Fitting a nanobody to a mixed surface on acetoin reductase

How does a binder cover a greasy patch while satisfying the polar groups around it? That is the problem posed by this site on a truncated acetoin reductase from Streptococcus thermophilus, where a helix bearing both hydrophobic and polar side chains lies beside a loop and a strand. The structures and binding changes described here all come from computation, and no measurement confirms them.

The target sequence: MSKVAIITGAGQGIGFAIAKRLVEDGFRVGVLDYNAETAEKAVAELSADKAFAVVADVSKQAEVAAAFQKVVDHFGDLNVVVNNAGVAPTKPLDTITEEQFQLTFNINVGGVI

The starting nanobody: QVQLVESGGGVVQTGDSLMLSCTVSGHISSDSVLGWFRQTPRKQREFVAAILVGLDIPIYGNSVKGRFTVSRDNAKNMVYLRMNSLKPEDTAVYFCAVLDDNIILTLRAEGYDYWGQGTQVTVSS

Co-folded model of the target and the binder:
């Protein structure tokens, strides 16, 4: 059963790398980004059937809530939220080490290097 | 141990509003999900709404989106479900549930750790 993740700030940078790795591991992903063009390009690079672009300003919780709902409506599930871009964080992901990320999502990377 | 107690159910008319409350006792992490599910006698539990505790972000099922609102009161450790424009199809036992896990949200009842006993909502024509 394919898990669904939303990644905030996933159109570029470390957020895109997270989304790409999750797709490679069999996830379906919501690519949340402020910029629509950036999000759509990221989805095209990942896989149109495993990725879905949503646009929101992460400083505006109503926009984030609507974007999350669109991902739920699209994939019919939601299992993981990666708060990379800092939506009112309970545990900011910009303080998580690469090793903690890999352990949390059971992704085989990091320790190989 | 987490305990959940729902309240606020009852019999109402089509078009009415009703607010359900769920008191959450015990410790839950800020990475938890508080969910509302409902069940009719012949069906599995249907996802109604949830709120991601630490992010304070609500999520709604398609059948209730635009009519129902989920919210919480952090100080009182309570979650609410305000139900507007009620229809006979909303008649069900409503359950509050908690998923106490790191940054995971699920719309599937099987994924939730703790459940209340439920409160009946009946919407008359």
């Amino acid at each position: 059963m394919s898990k669904v993740a939303i990644i905030t700030g996933a159109g570029q940078g470390i957020g895109f790398a997270i989304a790409k790795r999750l797709v490679e591991d069999g996830f379906r992903v919501g690519v949340l980004d402020y910029n629509a063009e950036t999000a759509e390009k990221a989805v095209a690079e990942l896989s149109a059937d495993k990725a879905f672009a949503v646009v929101a300003d992460v400083s505006k919780q109503a926009e984030v809530a609507a974007a999350f709902q669109k991902v739920v409506d699209h994939f019919g599930d939601l299992n993981v939220v990666v708060n990379n871009a800092g939506v009112a964080p309970t545990k900011p992901l910009d303080t998580i080490t690469e090793e903690q990320f890999q352990l949390t999502f059971n992704i085989n990377v990091g320790g190989v290097i | 141990q987490v305990q959940l107690v729902e309240s606020g159910g009852g019999v109402v008319q089509t078009g009415d509003s009703l607010m359900l409350s769920c008191t959450v006792s015990g410790h839950i992490s800020s990475d938890s999900v508080l969910g509302w599910f409902r069940q009719t006698p012949r069906k599995q539990r249907e996802f109604v709404a949830a709120i991601l505790v630490g992010l304070d972000i609500p999520i709604y099922g398609n059948s209730v989106k635009g009519r129902f609102t989920v919210s919480r009161d952090n100080a009182k450790n309570m979650v609410y479900l305000r139900m507007n424009s009620l229809k006979p199809e909303d008649t069900a036992v409503y359950f509050c549930a908690v998923l106490d896990d790191n940054i995971i949200l699920t719309l599937r009842a099987e994924g939730y750790d703790y459940w209340g006993q439920g409160t009946q909502v009946t919407v008359s024509s």

Numbering runs sequentially along each chain, without an antibody scheme. Initially, the binder's CDR2 residues Ile57 and Ile59 cover the target helix around Phe68, while framework Tyr60 and Lys65 engage target Gln69 and Asp73. CDR3 follows the target loop from Asp77 to Asn79. Each mutant is compared with the baseline, the best design so far.

Q: How does S30T alter the way the binder is predicted to recognise the target?

A: Recognition worsens. Binder Ser30, in CDR1, has no lasting target contact, and the threonine mutant cannot be placed reliably. The contacts do not explain why an added methyl group matters.

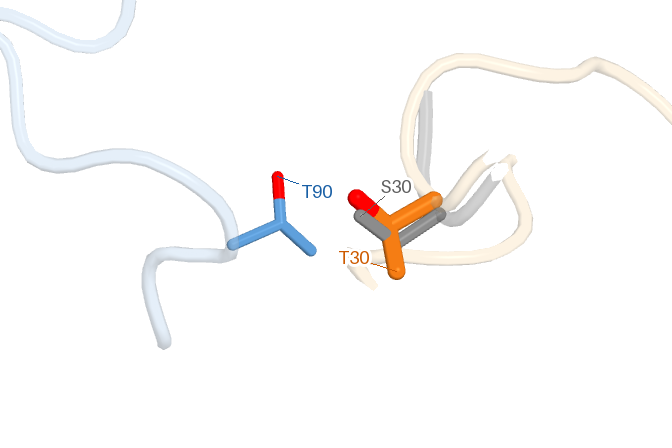
S30T is overlaid near target Thr90, with the old side chain gray, the new one orange and target residues blue. Only one of the repeated predictions is pictured each time, with dashes for its possible hydrogen bonds; some don't hold up in repeat predictions, and the text doesn't count them.

Q: In the model, does L105I/T106F tighten or loosen the complex?

A: It loosens it. In CDR3, Leu105 rests against target Leu78 and shares a backbone hydrogen bond with Asn79, while Thr106 grazes the same loop. The mutant has no dependable binding mode. Branching at 105 or bulk at 106 could be responsible.

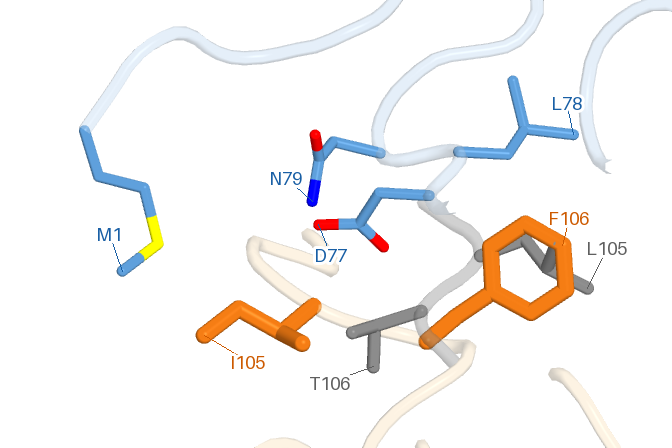
L105I/T106F is overlaid beside target Asp77, Leu78 and Asn79.

Q: What would you expect L55I/I57H to do to binding strength?

A: Probably weaken it. Binder Leu55 only brushes the target, but Ile57 sits against target Val64, Ala65 and Phe68. The mutant's placement is uncertain. Polar histidine plausibly suits that greasy patch poorly, although neither substitution is tested alone.

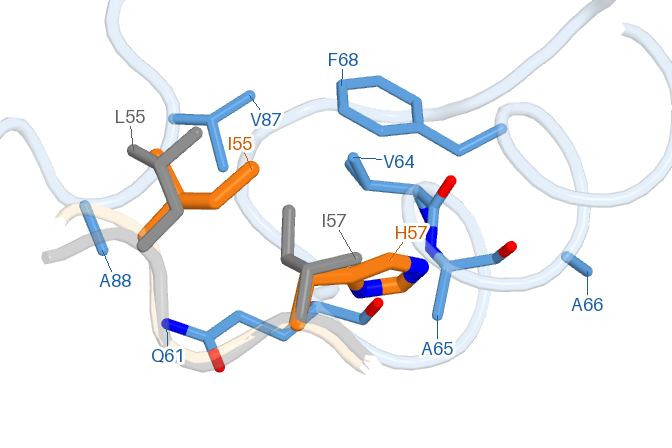
L55I/I57H is overlaid near target Gln61, Val64, Ala65 and Phe68.

Q: Suppose L52I/L55F is introduced. What happens to predicted binding?

A: Binding increases, and this mutant becomes the baseline. Both CDR2 leucines made only glancing contacts. Now Ile52 lies against target Phe68, and Phe55 reaches target Asn83 and Val87. The binder shifts and its Ile104 loosens its hold on target Asn79, but fuller coverage by CDR2 seems to outweigh that.

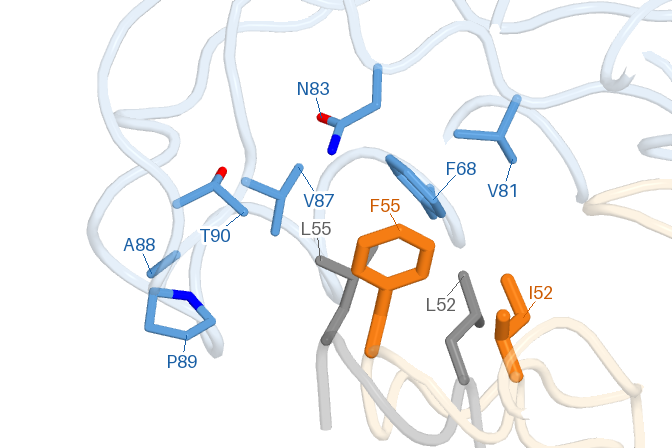
L52I/L55F is shown with target Phe68, Val81, Asn83 and Val87.

Q: Would the model prefer T106V over the baseline for engaging the target?

A: No, the baseline is predicted to bind far better. Binder Thr106 now hydrogen-bonds to target Asp77. Valine has nearly the same shape but no hydroxyl, which may be why the mutant finds no convincing position.

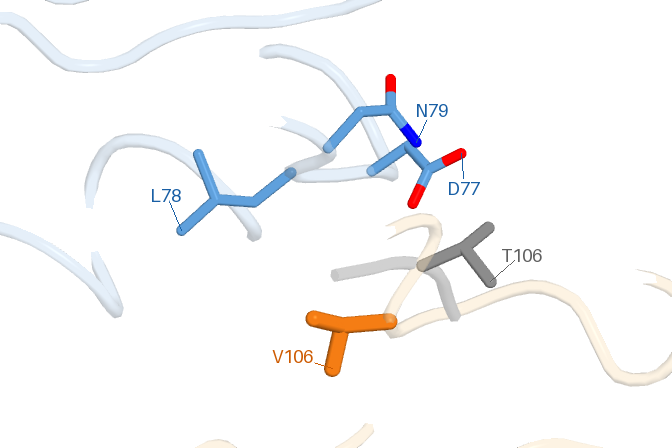
T106V is overlaid beside target Asp77, Leu78 and Asn79.

Q: How does I103E/I104G alter predicted recognition?

A: Recognition improves greatly, and both substitutions are kept. The two CDR3 isoleucines only skimmed the target near Asn79. Glu103 makes no stable contact, Gly104 still just grazes Asn79, and binder Ile59 loses target Phe68, so contacts do not explain the gain. Shedding underused hydrophobic bulk or freeing the loop's backbone might help.

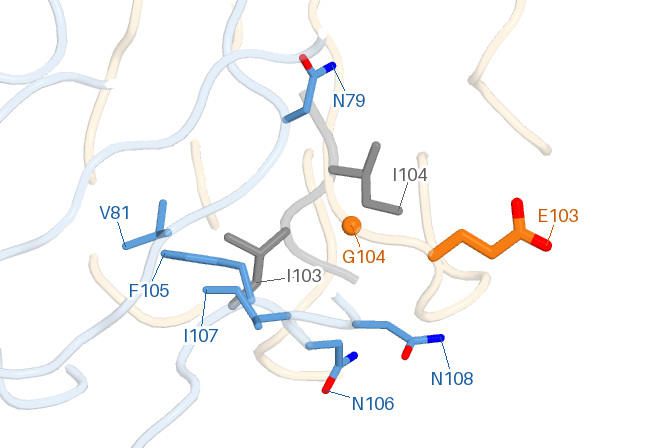
I103E/I104G is shown near target Asn79, Val81, Ile107 and Asn108.

Q: Does G54A tighten or loosen the modelled complex?

A: It tightens it, and Ala54 joins the baseline. Binder Gly54 brushed target Pro89, Thr90 and Lys91, whereas alanine holds no persistent contact. The effect looks indirect: the binder repositions, bringing Ile59 against target Phe68 and Gln69. Alanine may restrain CDR2 in a useful shape.

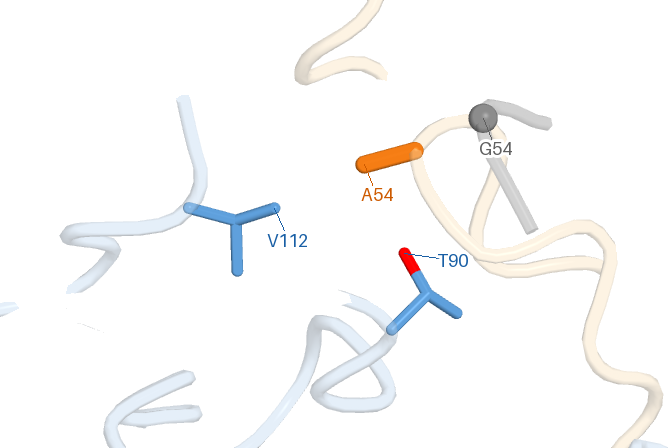
G54A is shown with target Thr90 and Val112.

Q: On this baseline, what would you expect T106V to do to binding?

A: Probably weaken it. Binder Val106 trades the hydrogen bond to target Asp77 for packing and a backbone bond with Leu78. As the binder shifts, its Gly104 bonds to target Asn79, but Leu105 loses its backbone pairing there and its contact with Leu78. Both backgrounds suggest that the hydroxyl helps align CDR3.

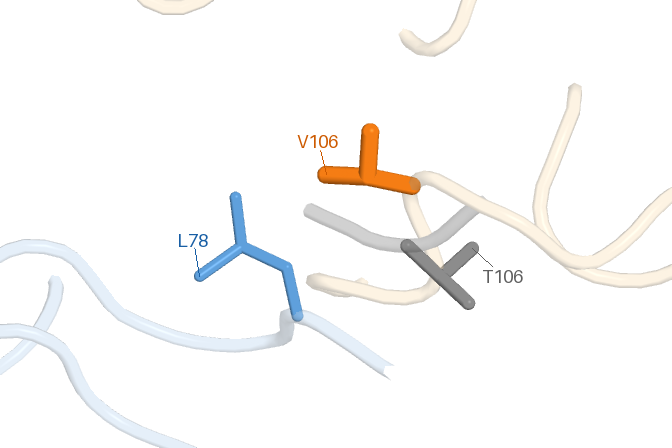
T106V is overlaid beside target Leu78.

Q: What happens to predicted binding with I52L/L107V?

A: Binding decreases sharply. Binder Leu52 still meets target Phe68, so the more visible change is at 107. Leucine there lay against target Val72 and Asp77, with a backbone bond to the latter; shorter valine engages Gly76 instead. Binder Leu105 moves onto Val72, and Phe55 loses target Asn83. Lost reach at 107 is a plausible cause, but it is not isolated.

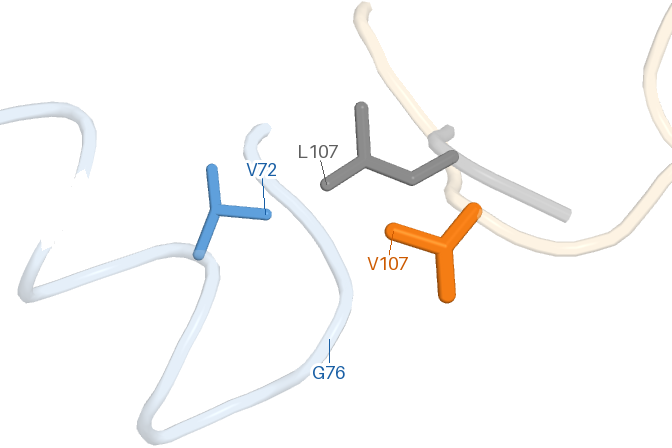
The L107V part of I52L/L107V is overlaid beside target Val72 and Gly76.

Q: Would L105S be preferred over the baseline?

A: No, the two are predicted to bind about equally, so the baseline stays. Binder Ser105 gives up leucine's contacts with target Leu78 and Asn79 and hydrogen-bonds to Asp77. In the shifted complex, binder Glu103 forms a salt bridge with target Lys3 and a backbone bond to Asn79, while Thr106 holds Asp77 through a backbone bond instead. The new polar contacts apparently offset the losses.

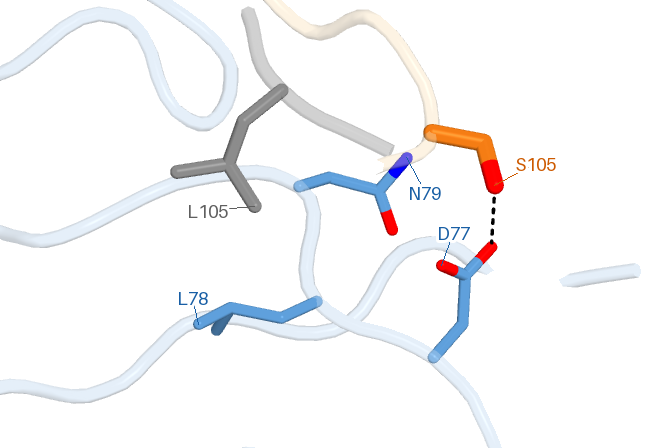
L105S is overlaid beside target Asp77, Leu78 and Asn79.

Q: How does D101E/R108S alter recognition in the model?

A: Recognition becomes much worse. Binder residue 101 has no lasting contact either way, but Ser108 cannot replace arginine's salt bridge to target Asp77. Thr106's hydrogen bond to that aspartate also disappears, along with some CDR2 packing. The missing charge is the likelier culprit, though D101E may contribute.

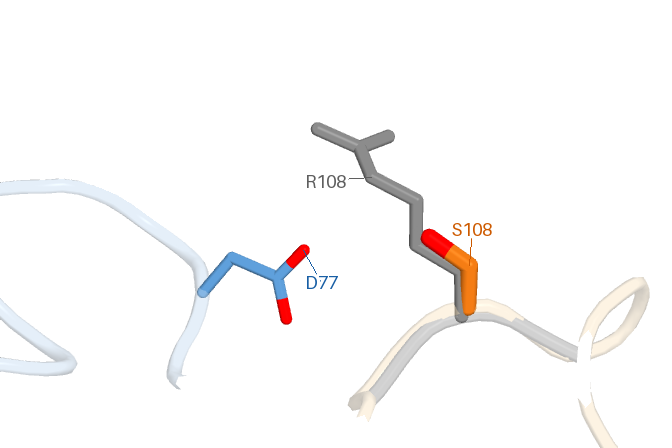
The R108S part of D101E/R108S is overlaid beside target Asp77.

Q: Does L107N tighten or loosen the computed complex?

A: It loosens it considerably, leaving no trustworthy arrangement. Asparagine is close to leucine in size, but its polar amide is probably a poor cover for target Val72. This lone substitution points to a need for hydrophobic contact at binder position 107.

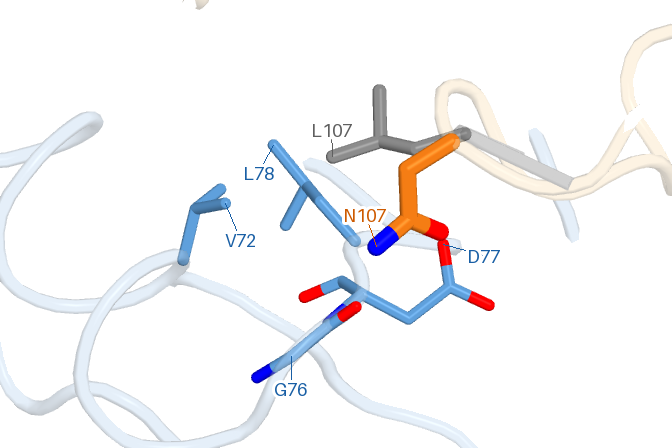
L107N is overlaid near target Val72, Gly76, Asp77 and Leu78.

Q: What would you expect D31E/L107K to do to binding strength?

A: Probably weaken it. Binder residue 31 stays clear of the target. Lys107 keeps contact with target Val72, presumably through its hydrocarbon stem, and adds a salt bridge to Asp73. However, it lets go of Asp77, and the shift costs binder Leu105 its backbone pairing with target Asn79. The new charge pair does not appear to compensate.

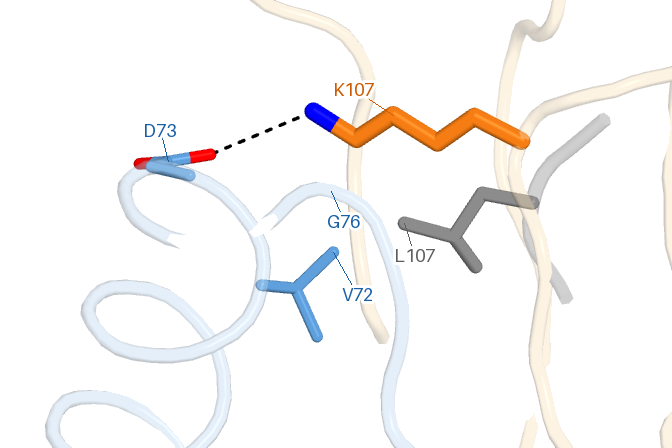
The L107K part of D31E/L107K is overlaid near target Val72, Asp73 and Gly76.

Q: If I52Y is introduced, what happens to predicted binding?

A: Binding falls steeply. Binder Ile52 sat against target Phe68, whereas tyrosine goes to Val81. Binder Phe55 loses that valine, and Ile59 loses target Phe68 and Gln69. The larger ring seems to displace its neighbours.

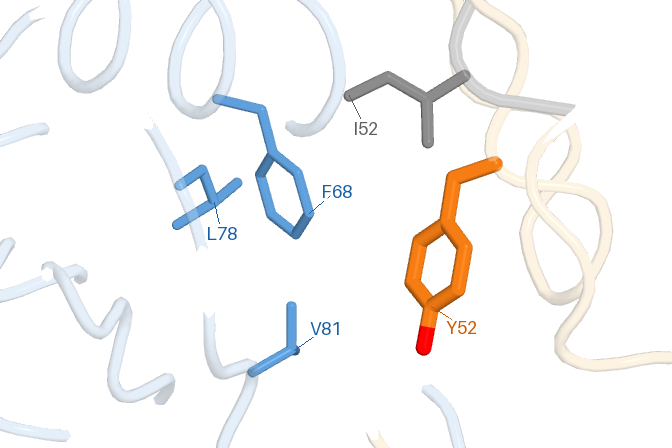
I52Y is shown with target Phe68, Leu78 and Val81.

Q: Would the model favor D31N/L105S over the baseline?

A: No, predicted binding is about the same, and neither substitution is kept. Binder Ser105 again bonds to target Asp77, and Glu103 again finds target Lys3. Binder Asn31 gains a contact with target Leu103, but the outcome resembles L105S alone, so it apparently adds little.

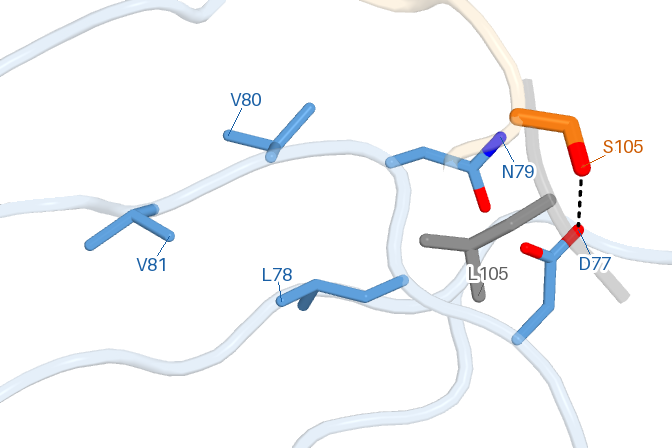
The L105S part of D31N/L105S is shown along target Asp77 to Val81.

Q: How does F55L/I59E alter predicted recognition?

A: Recognition worsens greatly, and the binder cannot be positioned with confidence. Its Phe55 covered target Val81, Asn83 and Val112, while Ile59 covered Phe68, Gln69 and Val72. Shrinking one and putting a charge on the other probably undermines both patches, in unknown proportions.

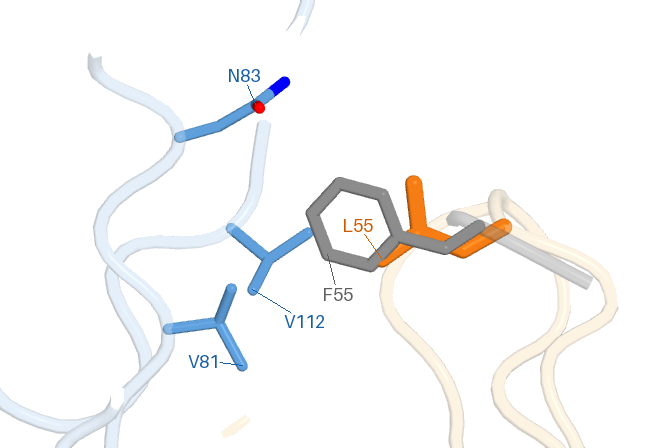
The F55L part of F55L/I59E is overlaid near target Val81, Asn83 and Val112.

Q: Does D31H/D101L tighten or loosen the modelled complex?

A: It loosens it. Neither binder position contacts the target consistently, before or after. Yet the binder shifts, separating its Phe55 from target Val81 and its Ile59 from Phe68 and Gln69. An effect on loop shape is possible, but the contacts leave the cause open.

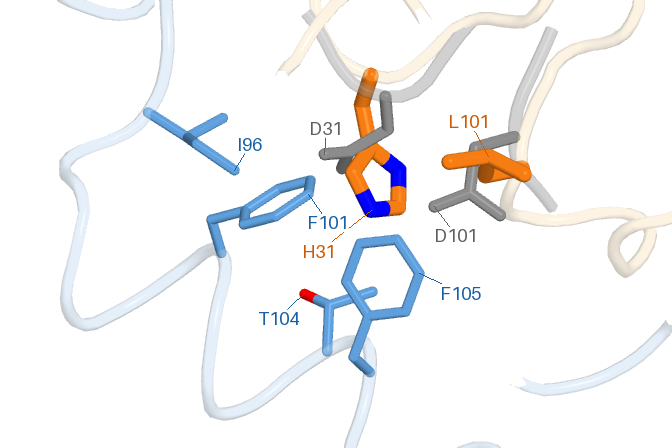
D31H/D101L is overlaid near target Ile96, Phe101, Thr104 and Phe105.

The best design overall carries L52I/G54A/L55F/I103E/I104G. It is predicted to bind far better than the starting nanobody, with a confidently modelled interface.

The final sequence: QVQLVESGGGVVQTGDSLMLSCTVSGHISSDSVLGWFRQTPRKQREFVAAIIVAFDIPIYGNSVKGRFTVSRDNAKNMVYLRMNSLKPEDTAVYFCAVLDDNEGLTLRAEGYDYWGQGTQVTVSS

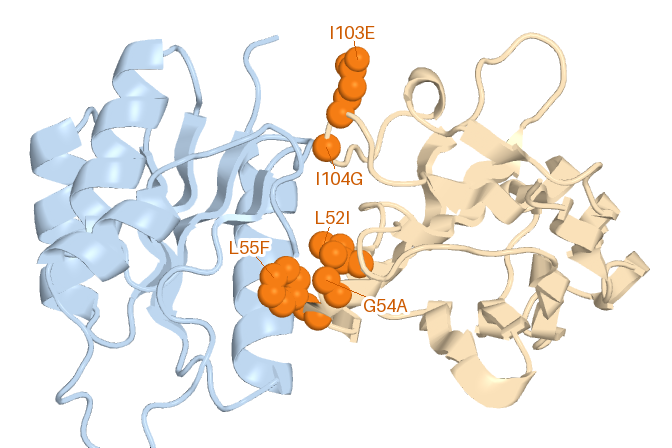
The final complex shows the target in pale blue, the binder in pale orange and the substituted side chains as orange spheres.

For this target, the predictions favor hydrophobic coverage from CDR2: isoleucines at binder positions 52, 57 and 59 around target Phe68, and phenylalanine at 55 over Val81, Asn83 and Val112. Framework Tyr60 and Lys65 hold the polar edge at target Gln69 and Asp73, though neither is varied here.

In CDR3, they favor a hydroxyl at 106 and probably a positive charge at 108, both facing target Asp77, with leucine at 107 against Val72. Position 105 accepts leucine or serine. Ala54 and the Glu103/Gly104 pair help despite making little contact themselves. The changes to avoid, in the model, are a bulky ring at 52, valine at 106, shorter or polar residues at 107 and, less certainly, polar side chains at 57 or 59.